# A nanobody against the Candida PBDC1 homolog

An arginine on a loop, offering both a positive charge and a long flank for nonpolar contact, is the most distinctive residue at this site on the PBDC1 homolog from Candida. All structures and binding outcomes here were predicted from modeled interfaces, and none was measured.

Target sequence: MSEFIVGGQAIDPEKAENMEEIEMQFAVKAVHQAETYWSLLEKVPGSQLRLTKYDDDIFSKLLLDFPEFKEKSAAASINEDEMKSSQGKAKWRSFIESFSDIEEFNFGTLLRLKADQEYGQDTTMFAVRMQFYAIEIARNRYGLNDWIYESAKKNAEK

Starting nanobody: QVQLQESGGGLVQAGGSLRLSCAASGSGFRRMTMDWDRQAPGKQRELVATIDSDGRTDYADSVKGRFTISRDNAKNTVYLQMNSLKPEDTAVYYCNAILPLAGGYEADYWGQGTQVTVSS

Structure prediction before any mutation:
């Protein structure tokens, strides 16, 4: 169970006949998590959200392991190729494993590549839950997601 | 969207009492955990008292027995009764509300603070 990576789920070789159904269930969970998160960003400014009980620890570790995230531009636009590179995978694996006590720390989730875009087929990548937390906590603390609330508020006032 | 407004601060002599109030606007007060924090000049903000949605309370050791947190859900208001005040209680006191949301997320709201000054 602790070997999950980006978009990963446990694959039981003895249940190979059910693999498509198992993958569908994890994908559905990732989509539901993204829909819940987006709905909350529309109702509460991101700068006022807590994503976990450990947000301070996660953010501190992010800045320690990835000092480039001290600049909000690193959180604003994610370089997918760098994250999936050999060096990027090794650094993120070390980060993720330091939070192995957090429930669902290695589950697959959906991450927007840029903070100024909505979820969409060309704007979204699969990520590990701890990558999602680290990046979205940074985005929220830097105010990069607050436009979602403001846009939803403006539309409701129409 | 929740807004918090503290009141009741002021100047008081050591040994005196003050009662702080924090009025919350918006929905969801009954589900919130309400905290009082304080920050003295040059010091880090510290948790003073907390009251959960069930009315369970907890206090920092430095104020236990002297301060009492309470809530009135009908008025969307949390109170901090501060007795036997000491000069070291001098600080800006902040109201903080934590509202549980779907998916295990929380909203975190802060008031602007109210000054408490205890003269010796």
């Amino acid at each position: 169970m602790s070997e999950f990576i980006v978009g990963g789920q446990a694959i039981d070789p003895e249940k190979a006949e059910n693999m498509e159904e198992i993958e569908m269930q994890f994908a559905v969970k990732a989509v539901h998590q993204a829909e819940t998160y987006w709905s909350l960003l529309e109702k509460v400014p991101g700068s006022q959200l807590r994503l976990t009980k450990y947000d301070d620890d996660i953010f501190s570790k992010l800045l320690l392991d990835f000092p480039e995230f001290k600049e909000k531009s690193a959180a604003a636009s994610i370089n997918e190729d760098e994250m999936k590179s050999s060096q990027g995978k090794a650094k993120w694996r070390s980060f993720i494993e330091s939070f192995s006590d957090i429930e669902e720390f290695n589950f697959g989730t959906l991450l927007r590549l840029k903070a100024d875009q909505e979820y969409g087929q060309d704007t979204t990548m699969f990520a590990v839950r701890m990558q999602f937390y680290a990046i979205e906590i940074a985005r929220n603390r830097y105010g990069l997601n607050d436009w979602i609330y403001e846009s939803a508020k403006k539309n409701a006032e129409k | 969207q929740v807004q918090l407004q503290e009141s009741g601060g002021g100047l008081v002599q050591a040994g005196g009492s003050l009662r702080l109030s924090c009025a919350a606007s918006g929905s969801g007060f009954r589900r919130m955990t309400m905290d009082w924090d304080r920050q003295a000049p040059g010091k880090q903000r510290e948790l003073v008292a907390t009251i959960d949605s069930d009315g369970r309370t907890d206090y920092a050791d430095s104020v236990k027995g002297r301060f009492t947190i309470s809530r009135d859900n009908a008025k969307n208001t949390v109170y901090l009764q501060m007795n036997s005040l000491k000069p070291e209680d001098t600080a800006v006191y902040y109201c903080n509300a934590i509202l549980p949301l779907a998916g295990g997320y929380e909203a975190d709201y802060w008031g602007q603070g109210t000054q408490v000054t205890v003269s010796s």

Numbering runs sequentially along each chain, without an antibody scheme. Every swap was made in the nanobody, on the best design so far, called the incumbent. The first incumbent reached the target mainly through its CDR3 loop.

## Variant 1

Gly103Glu, Ala107Lys and Asp108Glu altered CDR3. Gly103 had grazed the target's Thr36, and Ala107 had rested against its Val44. Asp108 had paired backbones with the target's Gln48 and salt-bridged its Arg50. This variant's predicted affinity sank far below the incumbent's. No reliable pose emerged, so no single swap could be blamed.

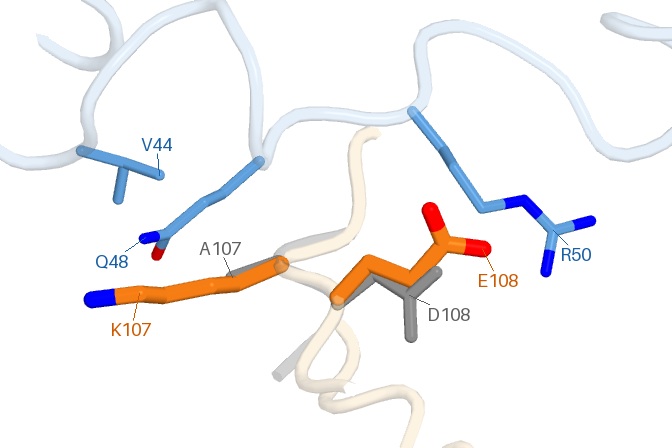
Asp108Glu and Ala107Lys near target Val44, Gln48 and Arg50, with old side chains gray, new ones orange and target residues blue. Here and below, any dashes link polar atoms that lie close in one sampled model; only those that persist from model to model count as bonds in the text.

## Variant 2

Tyr105Phe removed the hydroxyl from a CDR3 residue that hydrogen-bonded to the target's Gln33 and nestled against its Tyr37, Leu40 and Leu51. The variant was expected to bind more weakly than the incumbent. Its placement became uncertain, suggesting that the ring needed its polar tip to anchor it.

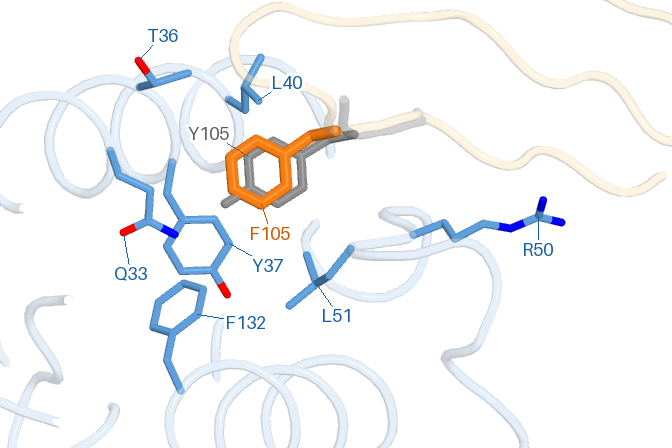
Tyr105Phe among target Gln33, Tyr37, Leu40 and Leu51.

## Variant 3

Asp35Glu lengthened a CDR1 acid that had no lasting target contact. Given this swap, predicted binding stayed about level. The glutamate found no steady partner either, and the incumbent remained.

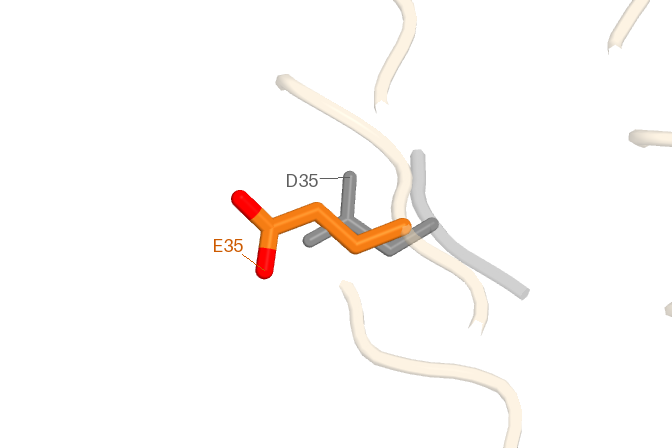
Asp35Glu, with no target residue near enough to draw.

## Variant 4

Arg56Ser in CDR2 accompanied Gly103Glu, Glu106Gly and Ala107Lys in CDR3. Arg56 had no steady contact, while Gly103 and Ala107 had lain by the target's Thr36 and Val44. Glu106 had held the target's Arg50 through both a backbone hydrogen bond and a salt bridge. For this variant, the modeled interface bound better, making it the incumbent.

Gly106 kept the backbone bond without the salt bridge, and Ser56 stayed free. Glu103 settled against the target's Thr36, and Lys107 against its Val44 and Gln48, which the binder's Tyr109 released. Framework Arg45 gained a salt bridge to the target's Asp56, although like charges also met: binder Asp37 with target Asp56, and binder Arg45 with target Arg141. Broader contact may have helped, but no swap was isolated.

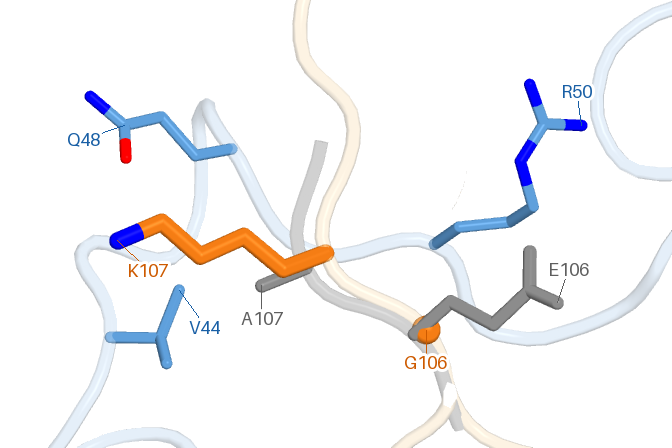
Glu106Gly and Ala107Lys beside target Val44, Gln48 and Arg50.

## Variant 5

Asn96Arg, Ile98Pro, Gly104Pro and Tyr105Asp recast CDR3. Asn96 had hydrogen-bonded to the target's Arg50, Ile98 had leaned on it, Gly104 had brushed target Leu51, and Tyr105 had occupied its largely nonpolar patch. With these swaps, predicted binding suffered severely. No credible pose remained, perhaps because prolines constrained the loop while an acid replaced the ring.

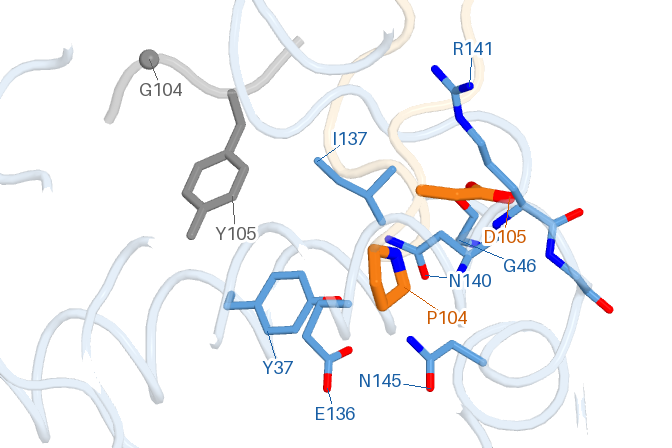
Tyr105Asp and Gly104Pro, with the variant laid onto the earlier pose, near target Tyr37, Glu136, Asn140 and Arg141.

## Variant 6

Leu101His, Tyr105Leu, Gly106Ser and Asp108Arg replaced residues touching, respectively, the target's Leu40, the patch around its Tyr37, its Arg50 backbone, and its Gln48 and Arg50. Computed affinity fell far below the incumbent's. The complex could not be modeled dependably; losing the ring and putting a positive charge near Arg50 were both plausible causes.

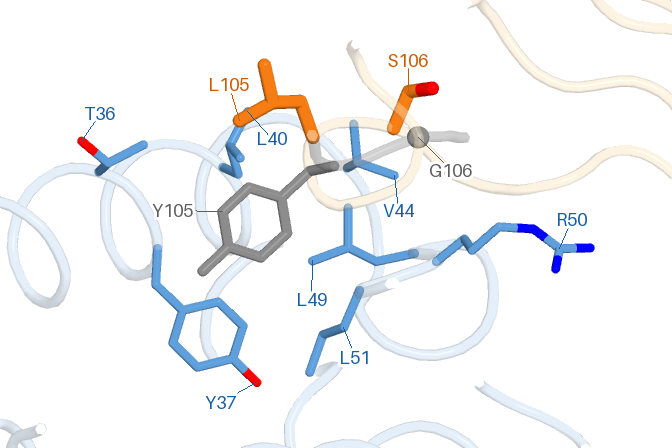
Tyr105Leu and Gly106Ser, with the variant laid onto the earlier pose, near target Tyr37, Leu40, Arg50 and Leu51.

## Variant 7

Gly106Ser alone added a small side chain where the binder's backbone bonded to the target's Arg50. The variant was predicted to show weaker binding than the incumbent, and its pose was uncertain. Glutamate had fitted here earlier, so size alone was no explanation. Serine may have sacrificed glycine's flexibility without a compensating salt bridge.

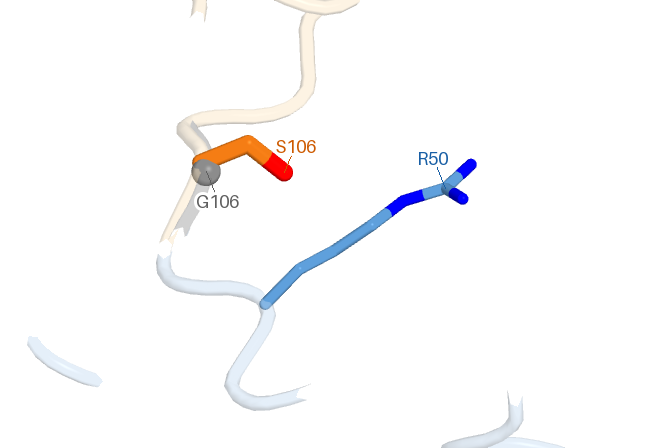
Gly106Ser beside target Arg50.

## Variant 8

Asp35Glu came with Ser53Lys in CDR2 and Ala102Pro in CDR3. Asp35 and Ser53 had no steady partners, and Ala102 had only skimmed the target's Thr36 and Leu40. Given these swaps, predicted binding rose, and the variant became the incumbent.

Glu35 now salt-bridged the target's Arg50, while Lys53 and Pro102 made no lasting contact. Asp35Glu had made little difference in variant 3, so removing Glu106 may since have freed Arg50 for another acid. The companion swaps could also have contributed.

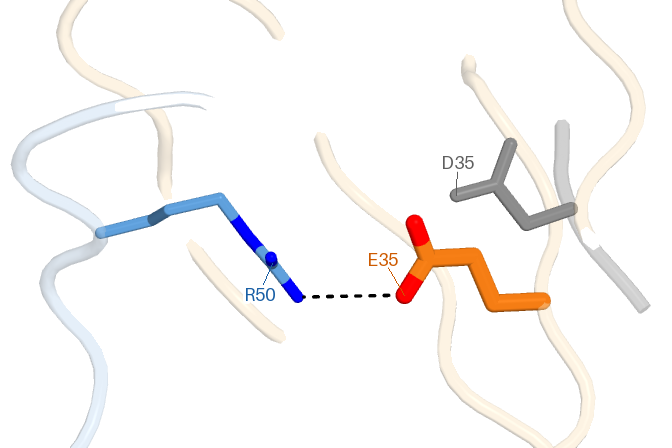
Asp35Glu beside target Arg50.

## Variant 9

Arg31Ser shortened and neutralized a CDR1 residue with no steady target contact. The modeled interface bound essentially no differently. Serine likewise stayed clear of the target, and the swap was not kept.

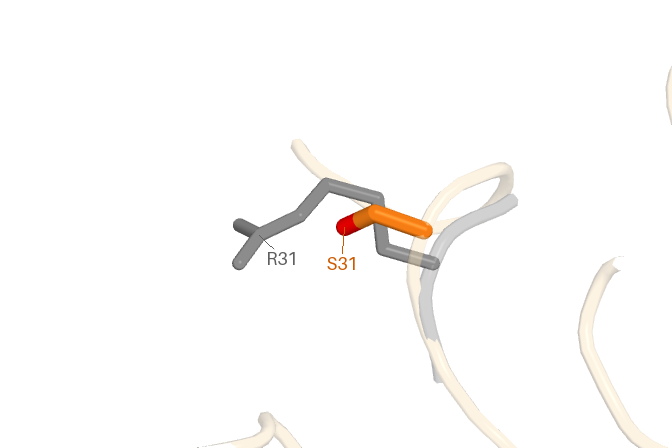
Arg31Ser, with no target residue within drawing range.

## Variant 10

Gly106Arg introduced a long, positive side chain at the backbone link to the target's Arg50. Predicted binding suffered greatly. No trustworthy pose was found; repulsion from Arg50 may have compounded the loss of flexibility.

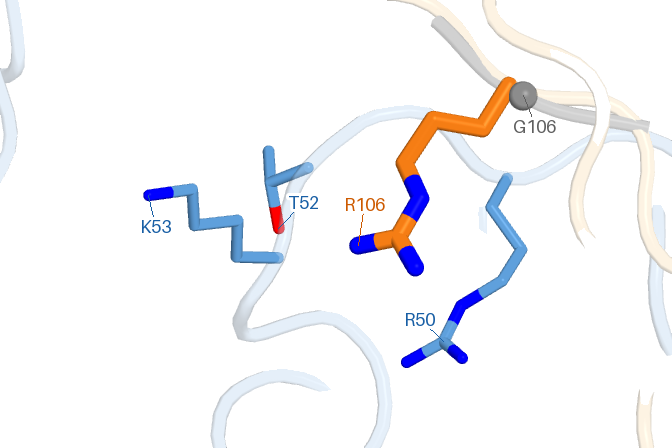
Gly106Arg near target Arg50, Thr52 and Lys53.

## Variant 11

Ile98Glu put an acid in place of the CDR3 isoleucine lying against the target's Arg50. The variant's predicted affinity dropped far below the incumbent's, with no dependable pose. Arg50 presumably needed nonpolar support here, and a second acid near the binder's Glu35 may have been unwelcome.

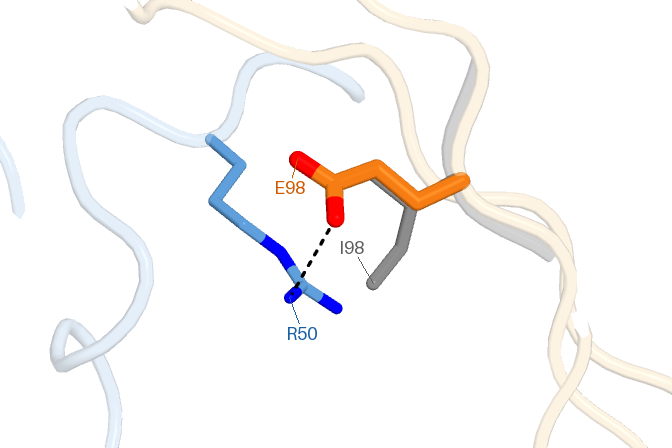
Ile98Glu beside target Arg50.

## Variant 12

Met32Leu changed a CDR1 residue without steady contacts. Glu35Asp, Ile98Glu and Gly106Met changed the salt bridge, nonpolar contact and backbone link to the target's Arg50. Much weaker binding than the incumbent's was expected. The pose was unresolved, and Ile98Glu had already done comparable harm alone.

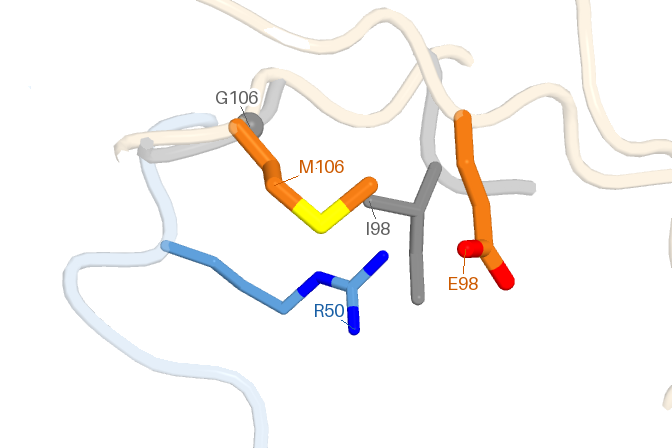
Gly106Met and Ile98Glu around target Arg50.

## Variant 13

Asp108Ser removed an acid that had paired backbones with the target's Gln48, pressed against Gln48 and Arg50, and salt-bridged the latter. Given this swap, predicted binding rose sharply, producing a new incumbent.

Ser108 retained only the backbone bond, and the binder's Asn96 also let go of Arg50. Elsewhere, framework Gln44 met the target's Phe59, framework Leu47 made a backbone hydrogen bond to its Asp56, and Leu101 regained contact with its Leu40. With Glu35 already serving Arg50, a small neutral residue may have let the whole binder settle more favorably.

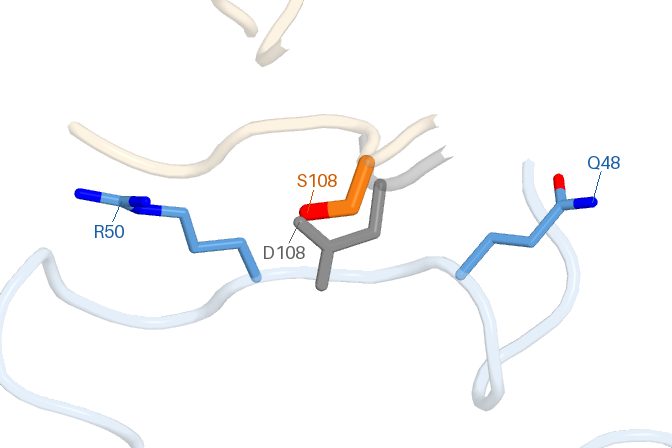
Asp108Ser beside target Gln48 and Arg50.

## Variant 14

Ser108Ile added branched, nonpolar bulk at the backbone link to the target's Gln48. For this variant, the modeled interface bound worse.

Ile108 kept that link and touched the target's Gln48, Leu49 and Arg50, while binder Trp110 hydrogen-bonded to the backbone of target Ser47. However, the framework lost its Gln44 contact with target Phe59 and its Arg45 bridge to target Asp56, along with the like-charge approach to target Arg141. The bulk probably tilted the binder, gaining local contact at the framework's expense.

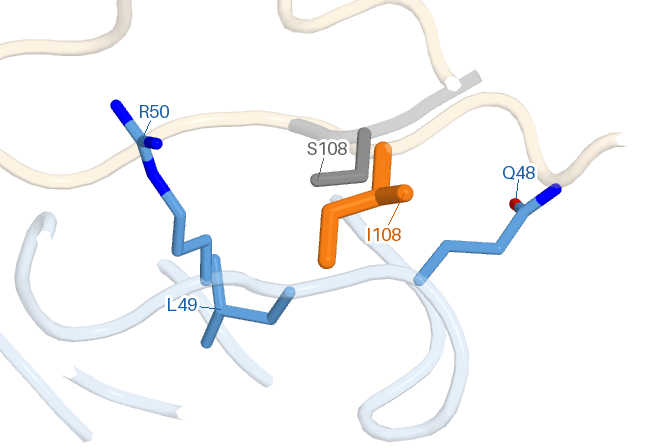
Ser108Ile against target Gln48, Leu49 and Arg50.

## Variant 15

Glu35Asp shortened the acid bridging to the target's Arg50, Tyr105Phe removed the hydroxyl serving its Gln33, and Gly106Met added bulk at the Arg50 backbone link. With this combination, predicted binding suffered badly. No pose was convincing; Tyr105Phe had been harmful alone, and the other swaps may have added to that.

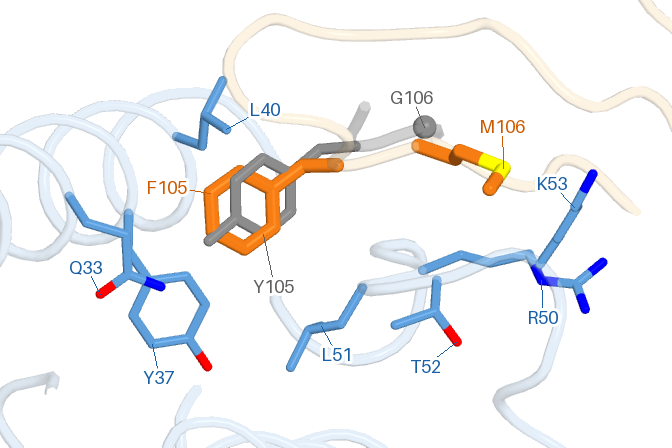
Tyr105Phe and Gly106Met near target Gln33, Tyr37, Leu40, Arg50 and Leu51.

## Variant 16

Glu35Asp, Tyr105Phe and Gly106Met altered those same contacts, joined by Glu103Met. Glu103 had hydrogen-bonded to the target's His32 and rested on its Thr36. Computed affinity sank far below the incumbent's, without a reliable pose. Since the other swaps had fared similarly without it, Glu103Met's own effect remained unknown.

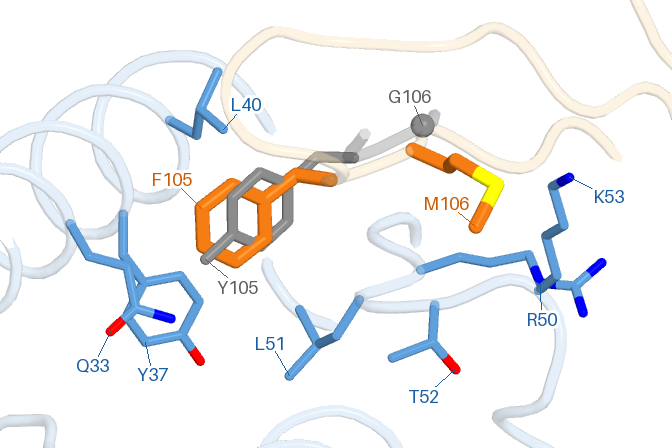
Tyr105Phe and Gly106Met among target Gln33, Tyr37, Leu40, Arg50 and Lys53.

## Variant 17

Leu101Met and Lys107Pro replaced side chains touching the target's Leu40 and its Val44 and Gln48, respectively. Gly106Thr and Ser108Thr changed the backbone partners of its Arg50 and Gln48. The variant was predicted to bind far more weakly than the incumbent. Its placement was uncertain, possibly because a proline between branched threonines distorted the paired backbone.

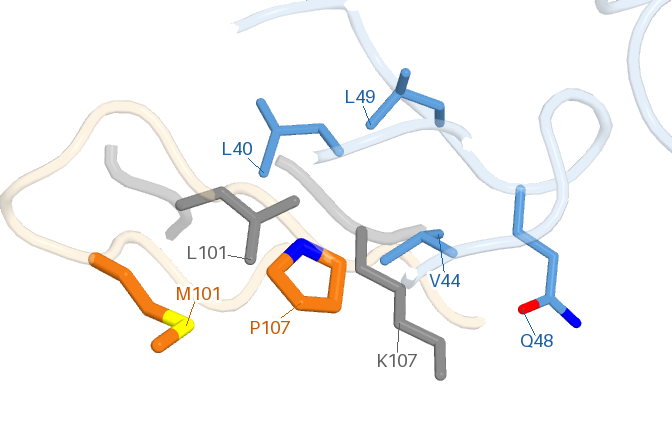
Leu101Met and Lys107Pro, with the variant laid onto the earlier pose, near target Leu40, Val44, Gln48 and Leu49.

## Variant 18

Glu35Leu and Gly106Ala changed partners of the target's Arg50, Pro102Gln replaced a residue grazing its Leu40, and Tyr105Thr removed the ring beside its Tyr37. Given these swaps, predicted binding dropped steeply. No dependable pose emerged, plausibly because the salt bridge and aromatic anchor disappeared together.

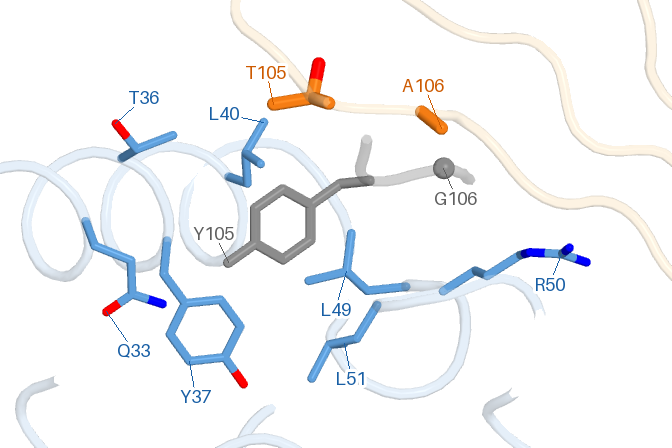
Tyr105Thr and Gly106Ala, with the variant laid onto the earlier pose, near target Gln33, Tyr37, Leu40, Arg50 and Leu51.

## What this target wants

Variant 13 was the best overall, with a confidently modeled interface and far stronger predicted binding than the start. It carried Asp35Glu, Ser53Lys, Arg56Ser, Ala102Pro, Gly103Glu, Glu106Gly, Ala107Lys and Asp108Ser.

Final nanobody: QVQLQESGGGLVQAGGSLRLSCAASGSGFRRMTMEWDRQAPGKQRELVATIDKDGSTDYADSVKGRFTISRDNAKNTVYLQMNSLKPEDTAVYYCNAILPLPEGYGKSYWGQGTQVTVSS

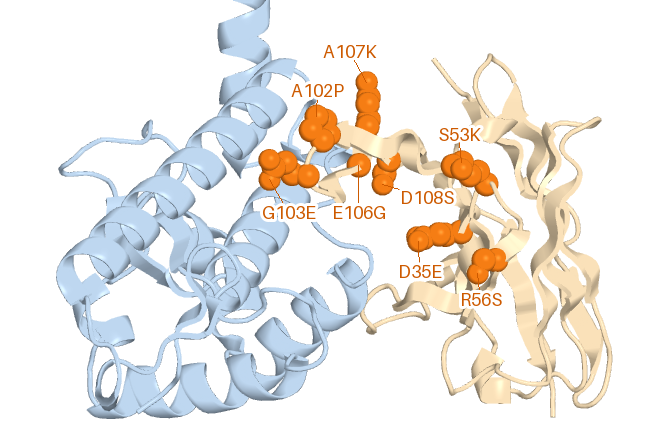
The final complex, with the target pale blue, the binder pale orange and side chains differing from the start as orange spheres.

The predictions favored meeting the target's Arg50 with an acid at binder position 35, nonpolar Ile98 alongside, and flexible Gly106 against its backbone. They favored small, neutral Ser108 pairing with target Gln48, and Tyr105, hydroxyl included, between target Gln33, Tyr37, Leu40 and Leu51.

Supporting contacts, never tested singly, came from the binder's Leu101 on target Leu40, Glu103 at target His32 and Thr36, and Lys107 along target Val44 and Gln48. Framework Gln44 covered the target's Phe59 and Leu63, while Arg45 and the Leu47 backbone held its Asp56.

The predictions argued against an acid at binder position 98, phenylalanine at 105, serine or arginine at 106, and aspartate or branched bulk at 108. Extra contact with Arg50 was not automatically useful: the favored design engaged it while keeping the framework against the target's helices.